# Point mutations in a minibinder against UMP-CMP kinase

Target, UMP-CMP kinase: MKPQVVFVLGGPGAGKGTQCARIVENYSYTHLSAGDLLREERSRTDSEFGQLIDSYIKEGKIVPVQITINLLRKAMEETMKADEKKFRFLIDGFPRNQDNLQGWNTEMDGKADVKFVLFFDCSNEVCIDRCLERGKSSGRTDDNRESLEKRIQTYLQSTRPIIELYEKQGKVQRIDASRSVDEVFADVKNILEKDD

Starting minibinder: QEEEDFTELLRVLYESLKEGPEDGAERARRVLRRMLRNGMSEEEIIDRAHIVLYDLTGFNGLSEDDFDDFMRELKKLLR

A model of the two together, with the target as the first chain:
Amino acid sequence: MKPQVVFVLGGPGAGKGTQCARIVENYSYTHLSAGDLLREERSRTDSEFGQLIDSYIKEGKIVPVQITINLLRKAMEETMKADEKKFRFLIDGFPRNQDNLQGWNTEMDGKADVKFVLFFDCSNEVCIDRCLERGKSSGRTDDNRESLEKRIQTYLQSTRPIIELYEKQGKVQRIDASRSVDEVFADVKNILEKDD
Amino acid sequence: QEEEDFTELLRVLYESLKEGPEDGAERARRVLRRMLRNGMSEEEIIDRAHIVLYDLTGFNGLSEDDFDDFMRELKKLLR
């Protein structure tokens, strides 16, 4: 069975994590965060990938996309080896730009089935307000409105070509994420149940 | 030139925050003073750091806590 992949896109504050958790809770999906996999690999003292990732961080340079794809592939393979019925994946935090997508197409062609992109589309003001409120709860005080606006704009600039490419293929499921968690999840349910 | 200084700044800040050498803050201040003498403004240094560190959170797994720690330390050293 080939892994079936849904790419989950949305900027900071779009609520992707909350929605992914609900999907996992109600459907047979495994949530893979590219960022979490990279952080986990960095924490392993014996990992050649972890050491390489740290060397790129120290130089202010983005890791070769092959590292990230290898971690994603390994996580999917391990999940399916442990339970072959868990072949559906939500991939969060990847792809982030065209180079990521090109690397994925090169490395994963014929090895995974990208079903669609689930895009949580959220107004900048709502996203900023959510991030500021989250920072209060976590005790982080360094985020401000200007900094968050830069993060959102950077995200949108780098991911827009990805979304446009998949829209031309009819593979984008866009959801208005400015609404409540329950209203957003209702749309998510409709999408996932229609595709079955 | 400016890229080399900025790379050195990031390396020194990473080592200071993660490995804790006694002179980490002093090393970072030296790099910052050199960058300021060479014509970069404080605003330019902060803006560049923000862009690079944000990319590292998304592409390399730098945590948001690490991002915040870097930006806070950088701003502290510039005041």

The structures and binding outcomes described here all come from computation, not measurement.

## Candidate 1: E15H

Bearing the E15H mutation, the binder is predicted to bind the target far less strongly than the starting design. Position 15 lies in binder helix 1, and neither glutamate nor histidine makes a stable contact with the target there. The mutation replaces a negative charge with a mostly neutral ring, which might alter the helix or the binder's overall electrostatics, but the contacts do not explain the loss. The starting design remains the running best.

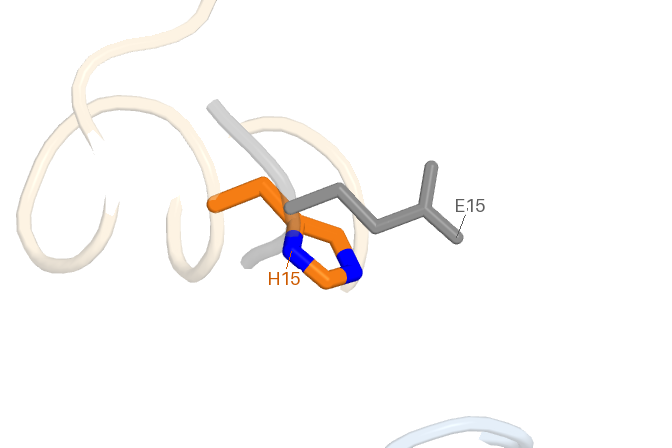
E15H, with no target residue near enough to draw; close-ups show the old side chain in gray, the new one in orange and target residues in blue. Each close-up shows one of several predicted models, with close polar atoms joined by dashes; some don't hold up in repeat predictions, and the text doesn't count them.

## Candidate 2: Y14N

The sequence containing Y14N is expected to bind much more loosely than the running best. Y14, in binder helix 1, rests against target I57 and K58, whereas the smaller asparagine reaches only K58. Two salt bridges also disappear, from binder E19 to target K58 and from binder R72 to target D142, while binder Y54 gains contact with target P12. An aromatic ring can cover both an isoleucine and the hydrocarbon stem of a lysine, and a short polar amide probably leaves that surface exposed. Y14 is retained.

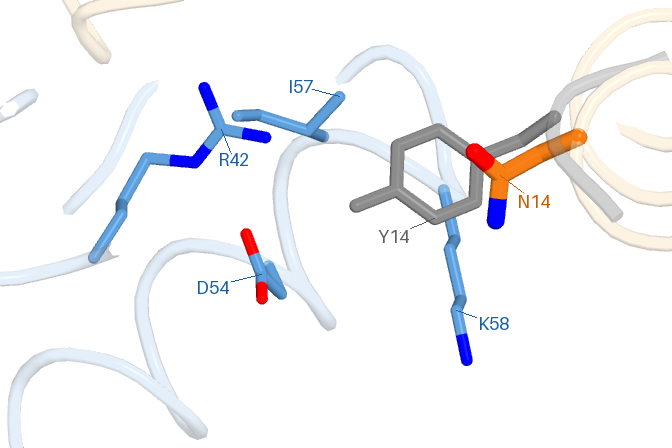
Y14N beside target R42, D54, I57 and K58.

## Candidate 3: D47P

All told, the D47P variant binds far more weakly in the prediction. D47, in binder helix 3, forms a salt bridge with target K150, and with proline in its place the complex cannot be modelled reliably. Proline has no charge to pair with the lysine and no backbone amide hydrogen to support a helix. Either deficiency could be responsible, and the mutation is not carried forward.

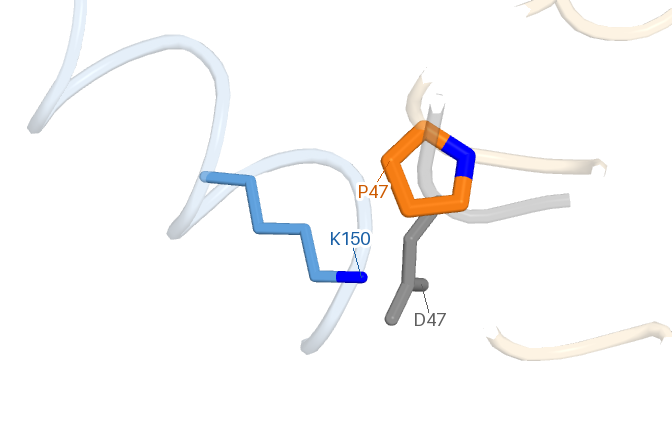
D47P near target K150, with the variant superimposed on the earlier design's pose.

## Candidate 4: R11K

With R11K, predicted affinity stays about level with the running best. R11, in binder helix 1, only grazes target K58 and E59. The lysine lies against K58, and the two residues share a hydrogen bond between their backbones, while the salt bridge from binder R72 to target D142 is lost. The positive charge is conserved, and the small gain and loss may offset each other. The running best keeps R11.

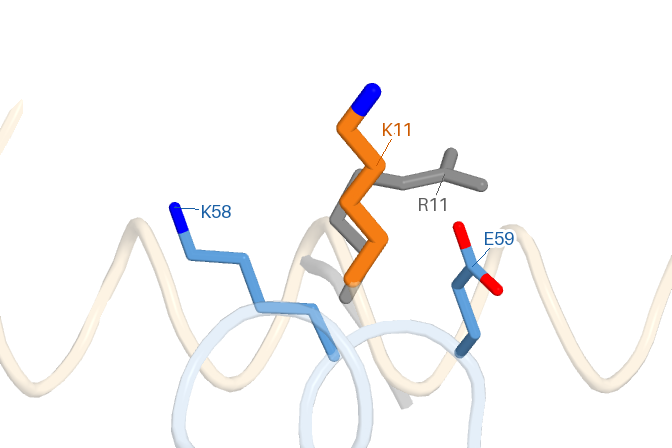
R11K beside target K58 and E59.

## Candidate 5: T7E

Carrying T7E, the binder is computed to bind far less strongly. T7, in binder helix 1, sits against target E59, and the glutamate variant yields no dependable binding arrangement. A longer, negatively charged side chain would lie next to a target carboxylate, so repulsion is a plausible cause. Threonine stays.

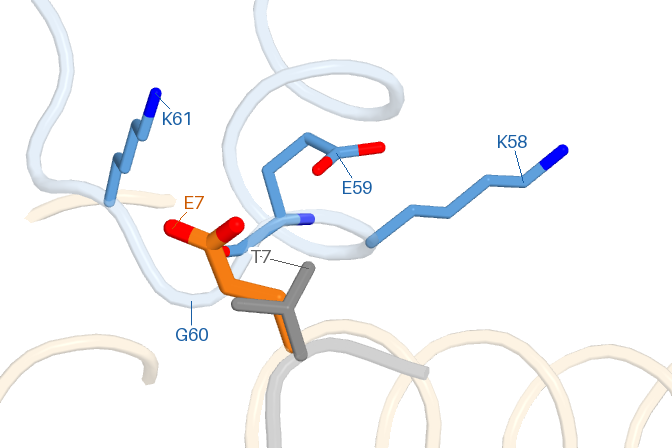
T7E near target K58, E59, G60 and K61, with the variant overlaid on the earlier design's pose.

## Candidate 6: I51V

The sequence containing I51V is predicted to bind more tightly than the running best. Position 51 is in binder helix 3, and neither residue touches the target consistently. The contact changes occur elsewhere: binder L56 now meets target K61, binder K75 replaces R72 as the salt bridge partner of target D142, and binder F59 loses contact with target N100. Valine keeps the branched, hydrophobic character of isoleucine with one carbon fewer, which may let the helix settle differently, although the contacts offer no direct explanation. The I51V design becomes the running best.

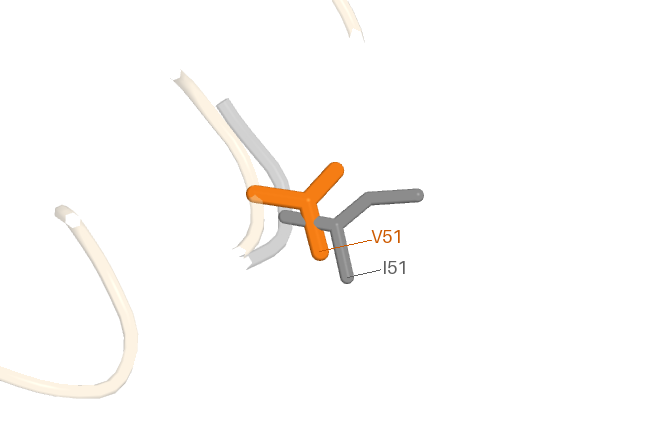
I51V, with no target residue close enough to be shown.

## Candidate 7: D66P

Overall, the D66P variant is modelled as a far weaker binder than the running best. D66, in binder helix 4, makes only marginal contact with target R42, yet the proline variant cannot be placed on the target with confidence. With so little direct contact to lose, distortion of the helix is the likelier cause. Neighbouring binder residues E64, F67 and D68 all face the target and could be displaced. D66 is kept.

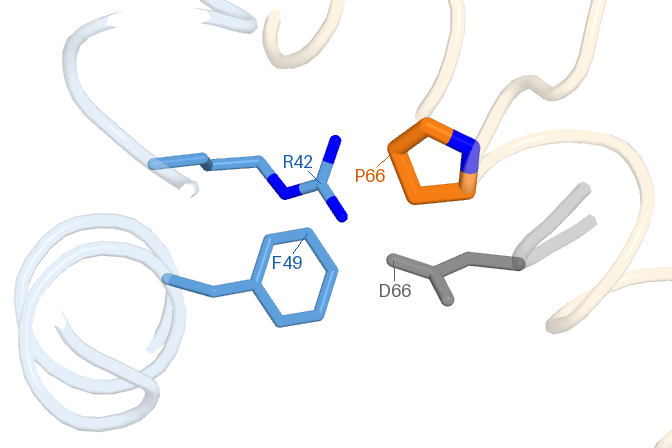
D66P near target R42 and F49.

## Candidate 8: R11K

With R11K, now on the I51V background, predicted affinity falls far below the running best. Here R11 of binder helix 1 lies against target K58 and forms a salt bridge with target E59, and the lysine variant gives no reliable model of the complex. Arginine reaches farther than lysine and offers more hydrogen bond donors, which may matter once it engages E59. That would fit the neutral result in candidate 4, where R11 hardly meets the target. Arginine is retained.

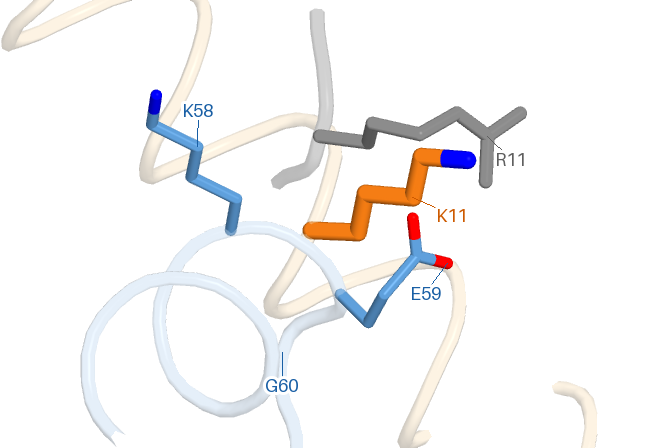
R11K near target K58, E59 and G60.

## Candidate 9: E19S

Bearing E19S, the binder is expected to bind much less strongly. E19, in binder helix 1, forms a salt bridge with target K58, whereas the short, neutral serine makes no lasting contact. Binder H50, L56 and E64 also lose interactions with target R151, K61 and R140, respectively, and binder K18 approaches the like-charged target R42. A hydrogen bond from binder Y14 to target R42 and a salt bridge from binder D69 to target R140 appear. The lost charge pair and the wider rearrangement may both contribute, and E19 stays.

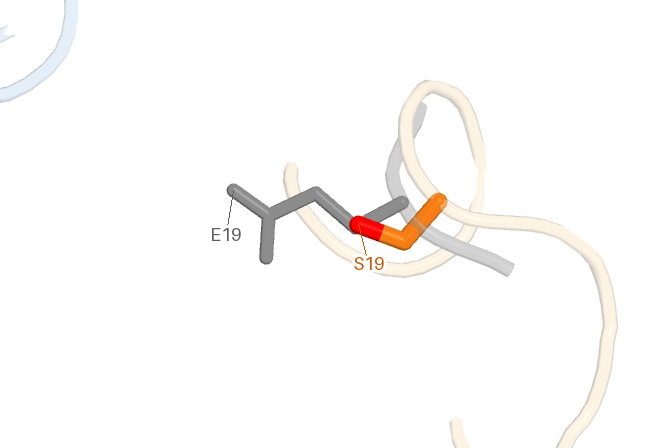
E19S, with the old binder superimposed on the new pose and no target residue near enough to draw.

## Candidate 10: F67E

The sequence containing F67E binds far more loosely in the prediction. F67, in binder helix 4, lies against target R151, and no trustworthy pose emerges with glutamate. Although a carboxylate could in principle pair with arginine, it cannot supply the broad, flat surface of a phenyl ring. The result suggests that this position depends on nonpolar packing, against R151 or within the binder. F67 is retained.

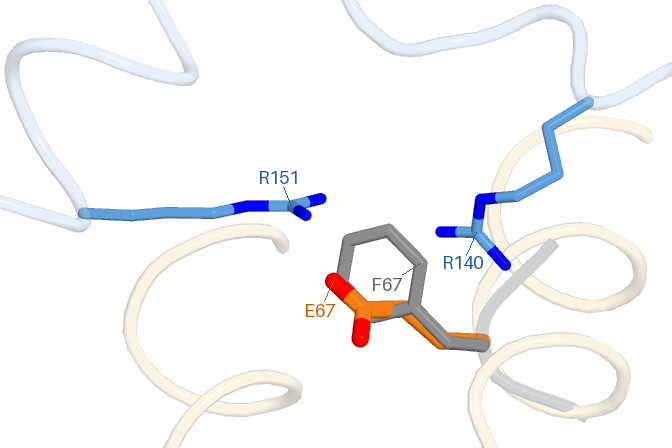
F67E near target R140 and R151, with the variant placed on the earlier design's pose.

## Candidate 11: V52Y

All told, the V52Y variant is predicted to bind far more weakly. V52, in binder helix 3, touches target G60, but the larger tyrosine finds no stable target contact. Binder T7 shifts from target E59 to K61, binder L56 leaves target I57, and binder H50 loses a hydrogen bond to target R151. Gains between binder D47 and target K150, and between binder Y54 and target R96, do not compensate. The ring may be too bulky for this site and so displace its neighbours. Valine is kept.

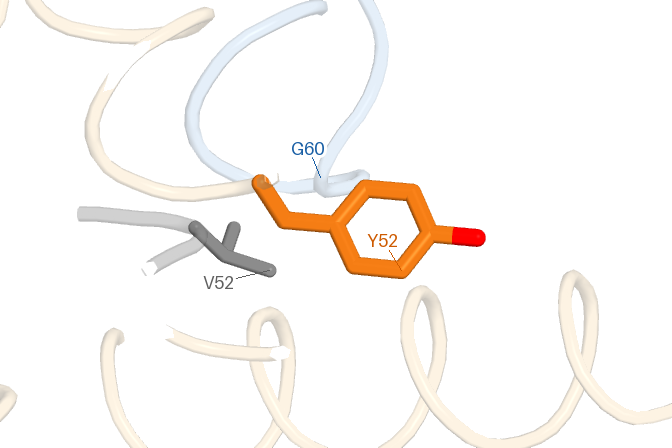
V52Y beside target G60.

## Candidate 12: L56M

With L56M, computed affinity drops sharply relative to the running best. L56, in binder helix 3, nestles against target I57, G60 and K61, where a helix gives way to a loop. The methionine variant has no convincing bound arrangement. Both side chains are hydrophobic, so that property alone appears insufficient, and the flexible, unbranched methionine may provide a less well defined surface. The mutation is dropped.

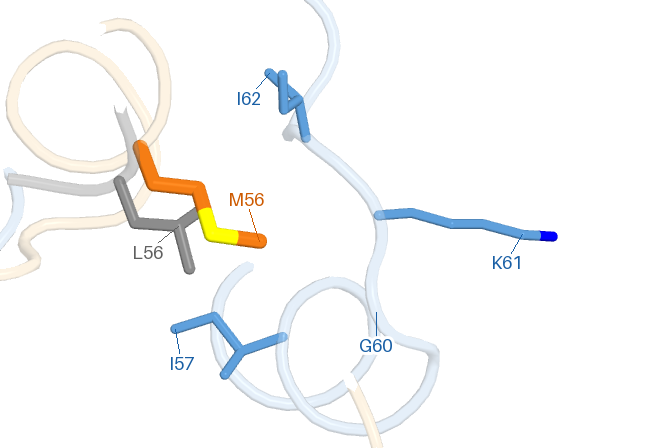
L56M near target I57, G60, K61 and I62.

## Candidate 13: L56Y

Bearing L56Y, the binder is predicted to bind more strongly than the running best. Tyrosine preserves the leucine's contacts from helix 3 to target I57, G60 and K61 and adds a hydrogen bond to the I57 backbone. A rigid ring with a polar tip plausibly suits this exposed stretch of main chain, offering shape and hydrogen bonding that methionine lacks.

Binder helix 1 also adjusts: L10 meets target G60, R11 packs against target E59, and Y14 hydrogen bonds to target R42. Contacts from binder T7 to target E59 and from binder V52 to target G60 are lost, as is the hydrogen bond from binder H50 to target R151. L56Y joins I51V in the running best.

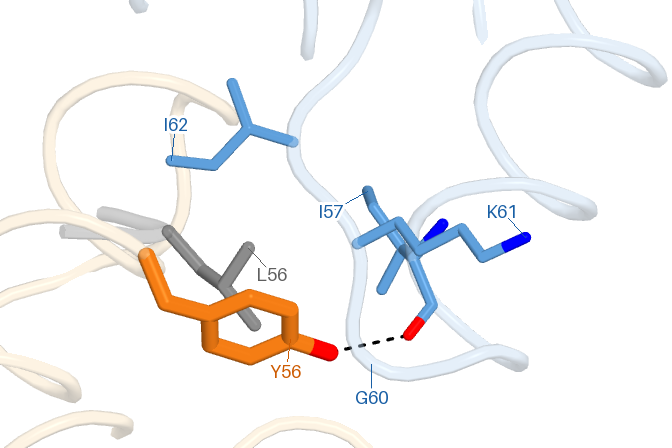
L56Y beside target I57, G60, K61 and I62.

## Candidate 14: G58E

The sequence containing G58E is expected to bind about as tightly as the running best. G58, in binder helix 3, scarcely reaches target R96, whereas glutamate lies along it and forms a salt bridge. Binder D65 also gains a salt bridge to target R140. These pairs bring no clear predicted benefit, perhaps because the cost of stripping water from the charges offsets their attraction. The running best keeps glycine.

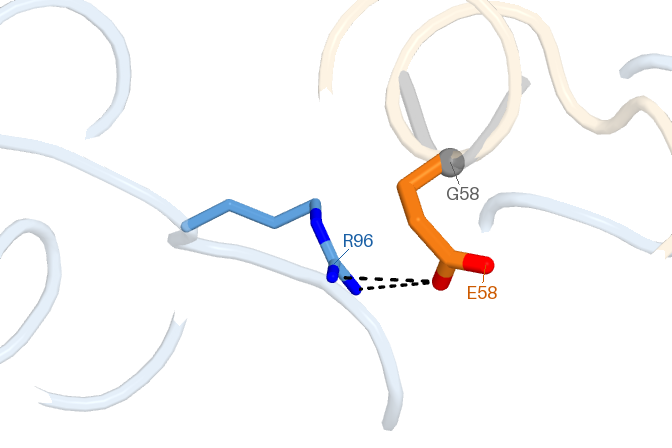
G58E beside target R96.

## Candidate 15: H50L

Overall, the H50L variant is computed to bind far more weakly. H50, in binder helix 3, hydrogen bonds to target S147 and lies against S147, K150 and R151. Leucine retains only the K150 contact. New contacts from binder Y54, N60 and E64 to target R96, V63 and R151, respectively, do not make up the difference. This polar site probably suits a flat ring that can hydrogen bond better than a purely aliphatic side chain. H50 is retained.

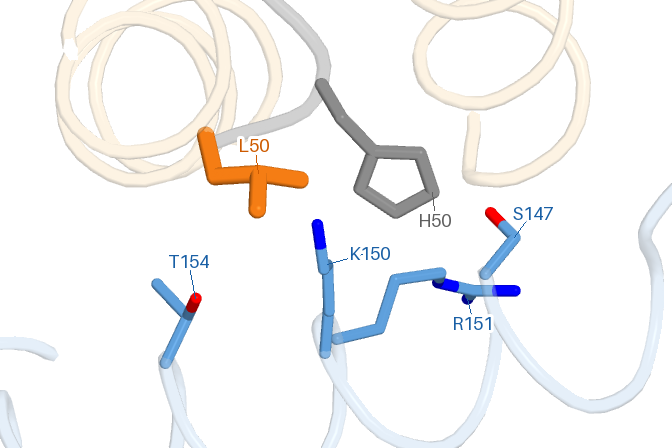
H50L beside target S147, K150, R151 and T154.

## The design with I51V and L56Y

The best design overall carries I51V and L56Y. Its interface is modelled with confidence, and it is predicted to bind far more strongly than the starting design.

Final minibinder: QEEEDFTELLRVLYESLKEGPEDGAERARRVLRRMLRNGMSEEEIIDRAHVVLYDYTGFNGLSEDDFDDFMRELKKLLR

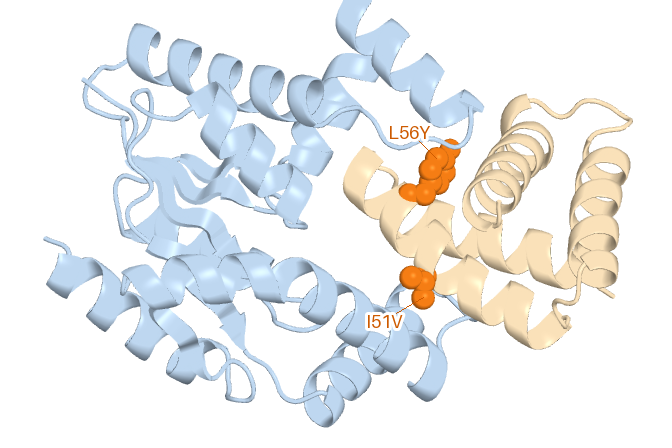
The complete final complex, with the target in pale blue, the binder in pale orange and the side chains changed by I51V and L56Y as orange spheres.

## What the predictions favor for this target

Around target I57 to K61, the predictions favor aromatic side chains at binder positions 14 and 56, where tyrosines combine packing with hydrogen bonding. Nearby, they favor neutral threonine at position 7, arginine at 11 and compact valines at 51 and 52. Glutamate is preferred to serine at 19, although its salt bridge is not among the final contacts.

Along the target helix spanning S147 to Y155, the favored binder residues are an aspartate at 47 to pair with target K150, a hydrogen bonding histidine at 50 and a phenylalanine at 67 against target R151. Binder Y54 also covers this helix, F59 and N60 engage the target loops around I62 and R96, and E64 and D68 pair with target R134 and R140. These five binder positions are not mutated, so their roles rest on modelled contacts alone.

The predictions argue against proline in binder helices 3 and 4, an acidic residue facing target E59, a bulky ring at binder position 52, flexible methionine at 56 and removal of the rings at 14, 50 or 67. Extra salt bridges do not necessarily raise predicted affinity, and positions without direct contact, such as binder 15 and 51, can still change it.